Designing an antibody Fv against a 2Fe-2S ferredoxin-type protein

Target, a 2Fe-2S ferredoxin-type domain-containing protein from Pseudomonadota: MTRVLFVAPDGSEREAMAEDGHSLMETALRHGIDAISADCGGGCSCATCHVLVDPVWVDRLAPMNETESLMLEFVEDRQDNSRLSCQIELHPLLEGLRVILPSGGG

Starting Fv, with heavy (H:) and light (L:) chains each numbered sequentially: VH: EVQLQQSGPELEKPGASVKISCMASGYTFTDYNMNWVKQSNGKSLEWIGNILPYKDYTRYNQKFKDKATLTVDKSSSTAYMQLKSLTSEDSAVYYCARPGDSPEEGGILAYWGQGTSVTVSS VL: DIVMTQSPATLSVTPGDRVSLSCRASQSIYEYLHWYQQKSHESPRLLIKYASESVIPSRFSGSGSGSDFTLSINSVEPEDVGVYYCQNSKTIVLTFGSGTKLEIK

All structures and binding effects here are computed, not measured, and may be mistaken.

1. Q: How would H:K55G/H:G106A change the binder's engagement with the target? A: It is predicted to weaken engagement greatly, so the starting design remains the parent sequence. In CDR-H2, H:Lys55 forms a salt bridge with target Glu89 and rests against His91, while H:Gly106 in CDR-H3 grazes target Val56 and Asp59. The variant has no reliable modelled pose, so the lost charge pair and the added methyl group are both suspects.

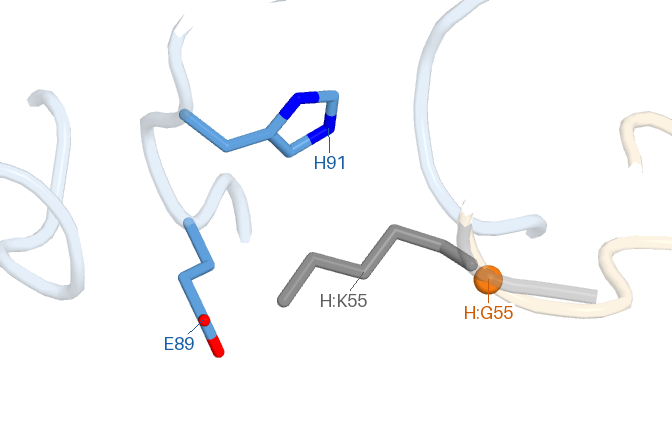
H:K55G beside target Glu89 and His91, with the old side chain gray, the new residue orange and the target blue. These views use one predicted model apiece and draw its polar contacts as dashes; the text counts only contacts that most of the models share.

2. Q: Quick check on L:Y32R: gain, loss, or wash? A: A predicted wash, and it is not kept. This CDR-L1 position trades ring packing against target Pro55 for a salt bridge with Asp54, and H:Arg59 picks up contact with target Val58. The exchange appears roughly even.

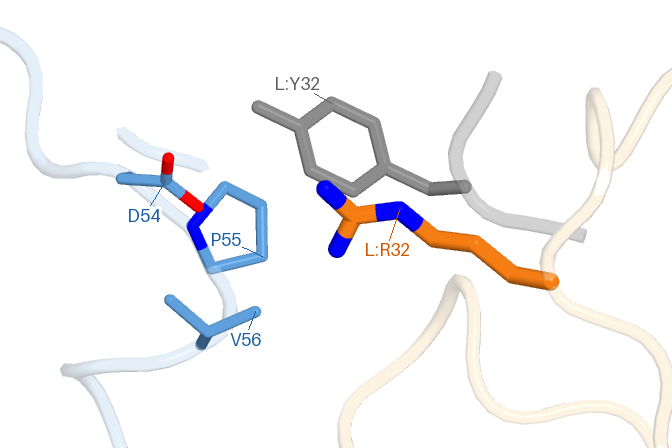
L:Y32R with target Asp54, Pro55 and Val56.

3. Q: Is the H:R59Q variant a gain or a loss for binding? A: A large predicted loss, and it is dropped. H:Arg59 in CDR-H2 hydrogen-bonds to the backbone of target Val58, Asp59 and Leu61, despite the like charge of target Arg83 nearby. The variant cannot be placed with confidence. Shorter, neutral glutamine probably cannot span the same backbone groups.

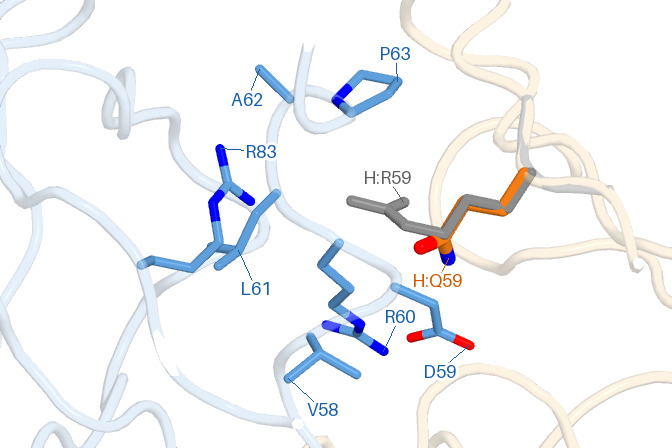
H:R59Q laid onto the parent's pose, with target Val58 through Pro63 and Arg83.

4. Q: How would H:Y57Q/H:P103A change engagement? A: It sharply weakens predicted engagement, and the parent sequence stands. H:Tyr57 in CDR-H2 lies along target Arg60 through Pro63, and H:Pro103 in CDR-H3 meets target Trp57. No dependable pose emerges for the variant. Losing either ring could cost packing, but their effects cannot be separated here.

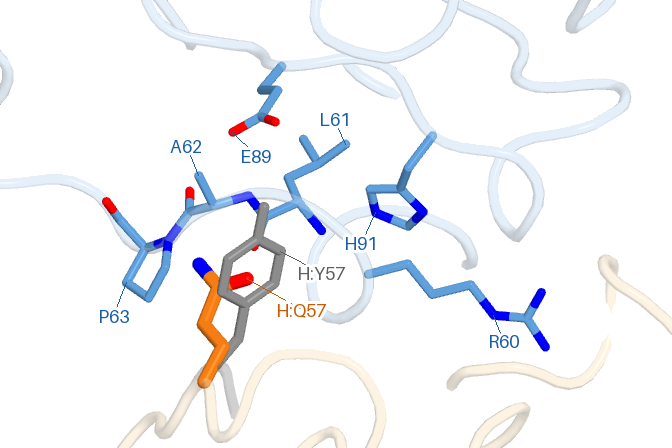
H:Y57Q laid onto the parent's pose, with target Arg60 through Pro63.

5. Q: Gain, loss, or wash for H:K55R/L:Y50I/L:T91I? A: A predicted loss, so none is kept. H:Arg55 retains the salt bridge to target Glu89 but leaves His91. L:Ile50 loses the tyrosine's faint touch on target Val56, and L:Ile91 meets target Asp80 as threonine does. Although L:Tyr32 gains target Val56, H:Asn50 loses its hydrogen bond to target Asp59 and H:Tyr57 leaves target Arg60. Disturbed CDR-H2 contacts may explain the cost.

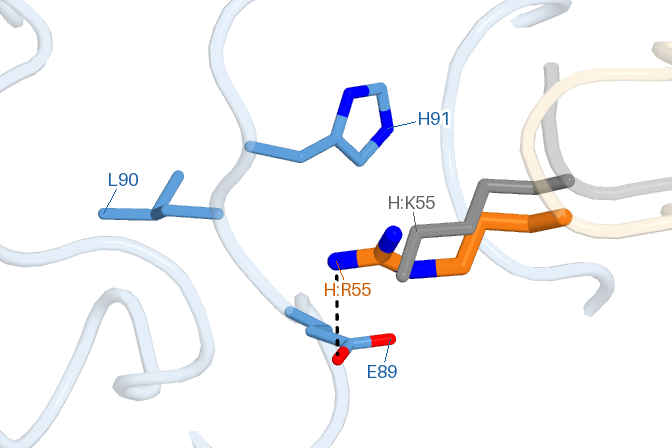
H:K55R with target Glu89, Leu90 and His91.

6. Q: Would you call H:D31E/H:G106I a gain or a loss? A: A heavy loss by prediction, and both are discarded. H:Asp31 in CDR-H1 sits against target Leu93, and H:Gly106 skims target Val56 and Asp59. Isoleucine may be too bulky for the glycine's place, but with no trustworthy pose and a second substitution present, that is a guess.

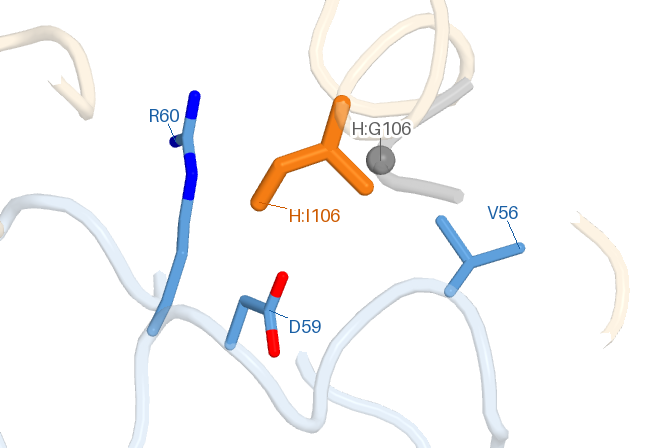
H:G106I with target Val56, Asp59 and Arg60.

7. Q: What would H:L52I do to engagement? A: It is computed to weaken it severely, so leucine stays. H:Leu52 in CDR-H2 nestles against target Arg60 and Leu93, whereas the variant finds no convincing pose. Isoleucine is the same size but branches closer to the backbone, which suggests that shape matters here.

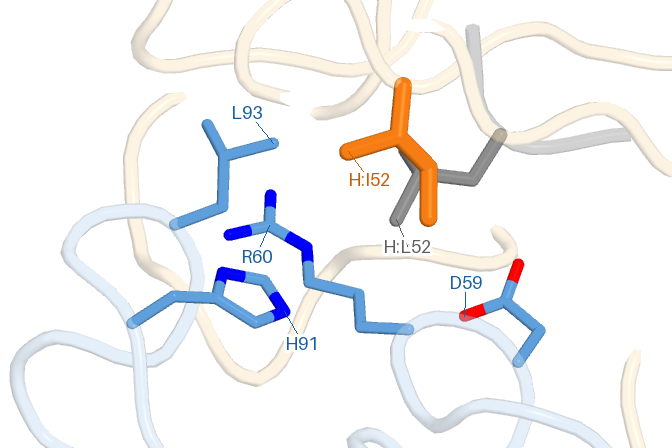
H:L52I with target Asp59, Arg60, His91 and Leu93.

8. Q: Quick check on H:D31K/H:P103Y/L:S89A: gain, loss, or wash? A: A modelled loss, leaving the parent sequence unchanged. H:Lys31 still meets target Leu93, H:Tyr103 reaches target Val56 as well as Trp57, and L:Ala89 loses a glancing contact with target Pro55. H:Tyr57 gains a hydrogen bond to target Glu89, but H:Asn50 loses its bond to target Asp59. As in round 5, that loss may outweigh the additions.

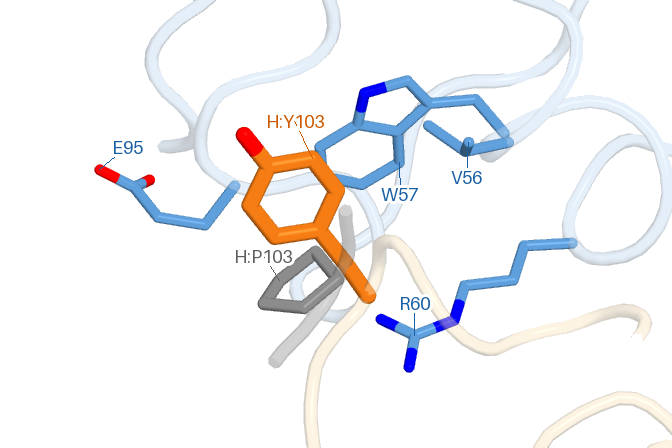
H:P103Y with target Val56, Trp57, Arg60 and Glu95.

9. Q: Is L:Y32R/L:K90F a gain or a loss, in your view? A: A predicted gain, and it becomes the parent sequence. L:Arg32 again swaps target Pro55 for a salt bridge with Asp54. In CDR-L3, L:Lys90 brushes target Pro55, Gln79 and Asp80, while L:Phe90 brushes only Pro55. H:Asn50 adds packing against target Asp59, and H:Arg59 gains packing with target Val58 but loses its bond to the Asp59 backbone. Since L:Y32R alone is a wash, phenylalanine seems to make the difference, though its slight contact does not explain how.

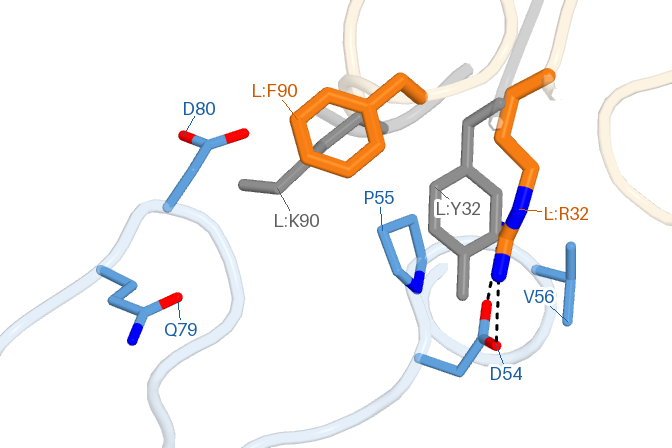
L:Y32R/L:K90F with target Asp54, Pro55, Val56, Gln79 and Asp80.

10. Q: How would H:Y54F change engagement? A: It leaves predicted engagement about the same, and tyrosine stays. Either ring at this CDR-H2 position covers target His91, Pro92 and Leu93, so the hydroxyl appears dispensable.

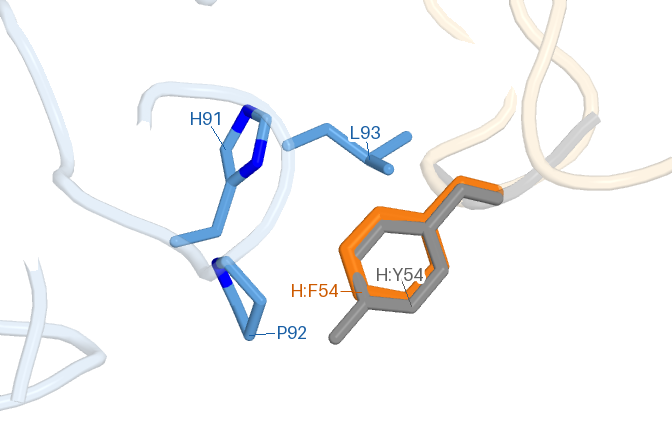
H:Y54F with target His91, Pro92 and Leu93.

11. Q: Gain, loss, or wash for L:I92K? A: A computed loss, and it is set aside. L:Ile92 in CDR-L3 leans on target Val58, while lysine lies against target Asp80 instead. A hydrophobic contact is given up with no salt bridge in return, which probably accounts for the cost.

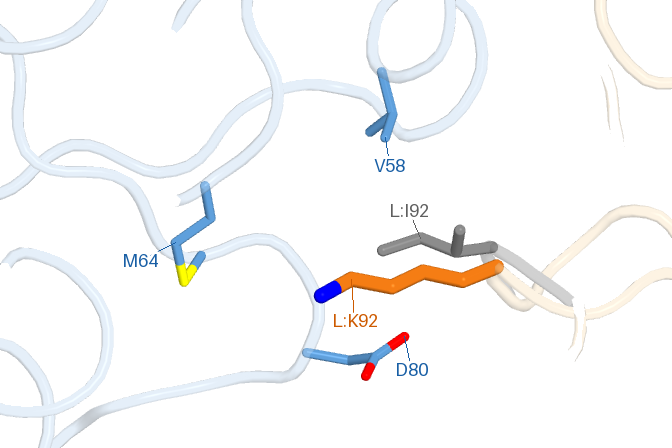
L:I92K with target Val58, Met64 and Asp80.

12. Q: Would you judge H:L109F a gain or a loss for binding? A: A predicted gain, and it joins the parent sequence. Neither side chain at this CDR-H3 position keeps contact with the target. Elsewhere, the L:Ile92 backbone gains a hydrogen bond to target Asp80, while H:Arg59 loses both its bond to the target Val58 backbone and its closeness to target Arg83. The benefit is presumably indirect, perhaps through loop positioning.

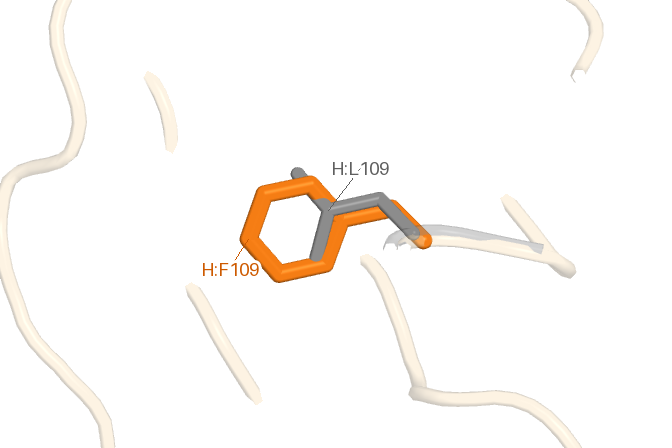
H:L109F, with no target residue near enough to draw.

13. Q: How would H:N33F/H:Y57L/H:G106A alter engagement? A: It is expected to weaken it greatly, and none is carried forward. In the parent sequence, H:Asn33 in CDR-H1 abuts target Asp59, H:Tyr57 covers target Arg60 through Pro63, and H:Gly106 grazes target Val56. The variant's placement is uncertain. Crowding near Asp59 and loss of the tyrosine ring are plausible causes, but no substitution is isolated.

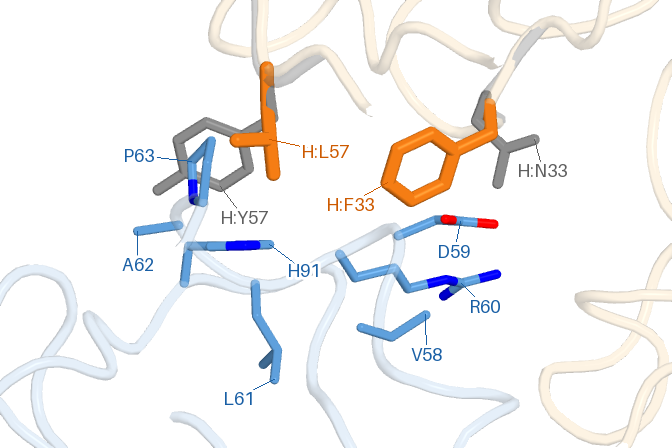
H:N33F/H:Y57L laid onto the parent's pose, with target Val58 through Pro63.

14. Q: Quick check on L:L94K: gain, loss, or wash? A: A modelled wash, so it is not adopted. L:Leu94 in CDR-L3 has no lasting target contact, whereas lysine forms a salt bridge with target Asp59. H:Asn33 and H:Arg59 gain hydrogen bonds to the target backbone, and H:Pro103 leaves target Arg60. The cost of stripping water from the charges may offset the new bonds.

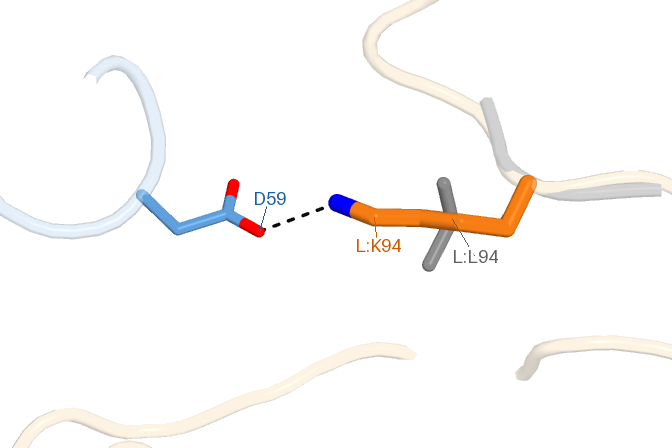
L:L94K with target Asp59.

15. Q: Is the H:Y57M variant a gain or a loss? A: A large predicted loss, and tyrosine is retained. The variant yields no credible pose. Flexible methionine probably cannot replace the flat ring along target Arg60 through Pro63, a reading that also fits glutamine and leucine in rounds 4 and 13.

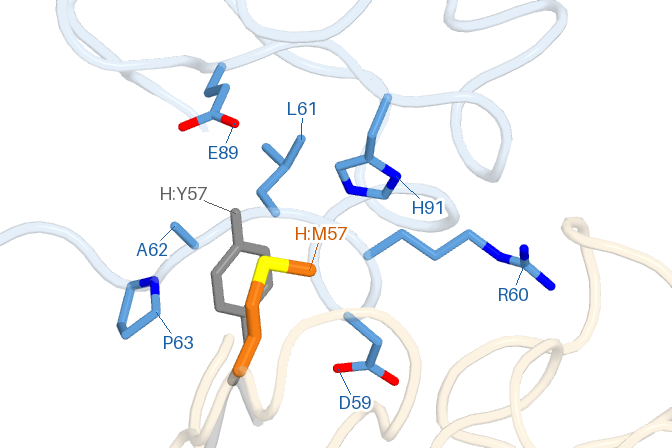
H:Y57M with target Asp59 through Pro63, Glu89 and His91.

16. Q: How would H:N33P/L:R32Y/L:L94K change engagement? A: It strengthens predicted engagement, and all three are kept. H:Pro33 preserves the packing against target Asp59, and L:Lys94 adds a salt bridge to it. L:Tyr32 replaces arginine's salt bridge to target Asp54 with a hydrogen bond and regains Pro55. H:Arg59 trades its salt bridge with target Asp59 for packing there and bonds to the Val58 and Asp59 backbone. H:Pro103 leaves target Arg60, and L:Ile92 leaves target Val58. L:L94K alone is a wash, so the gain seems to need at least one of the other substitutions.

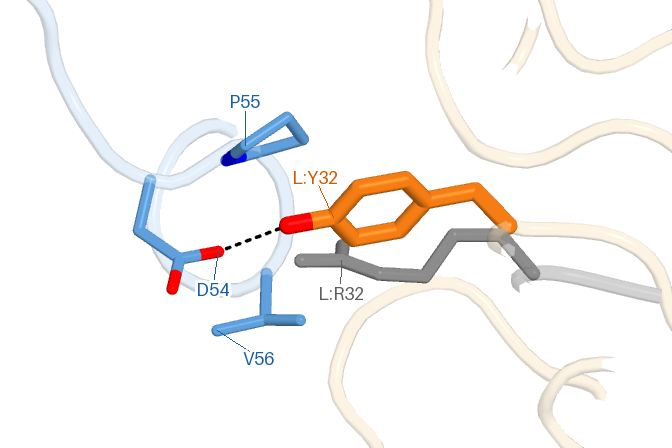
L:R32Y with target Asp54, Pro55 and Val56.

The best design carries H:N33P/H:L109F/L:K90F/L:L94K, has a confidently modelled interface, and is predicted to bind far better than the start: VH: EVQLQQSGPELEKPGASVKISCMASGYTFTDYPMNWVKQSNGKSLEWIGNILPYKDYTRYNQKFKDKATLTVDKSSSTAYMQLKSLTSEDSAVYYCARPGDSPEEGGIFAYWGQGTSVTVSS VL: DIVMTQSPATLSVTPGDRVSLSCRASQSIYEYLHWYQQKSHESPRLLIKYASESVIPSRFSGSGSGSDFTLSINSVEPEDVGVYYCQNSFTIVKTFGSGTKLEIK

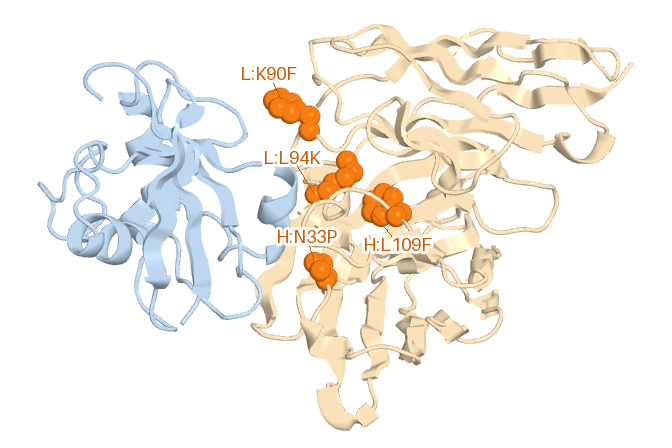
The final complex, with the target pale blue, the binder pale orange and side chains that differ from the start as orange spheres.

The predictions favor preserving CDR-H2: leucine at H:52 against target Arg60 and Leu93, tyrosine at H:57 along target Arg60 through Pro63, and arginine at H:59 to bond with the target backbone. Tyrosine or phenylalanine suits H:54. Lysine at H:55, facing target Glu89, proline at H:103 and glycine at H:106 also look worth keeping, though they are only tested in combinations.

Around target Asp59, the favored arrangement is a hydrogen bond from H:Asn50, packing from H:Pro33 and a positive charge from L:Lys94. The best model also sets the aromatic rings of L:Tyr32 and L:Phe90 against target Pro55, with H:Phe109 apparently helping indirectly.

The predictions argue against isoleucine at H:52, methionine at H:57, glutamine at H:59 and lysine at L:92. They also caution against counting on a new salt bridge, since the single substitutions that add one leave modelled binding about where it is.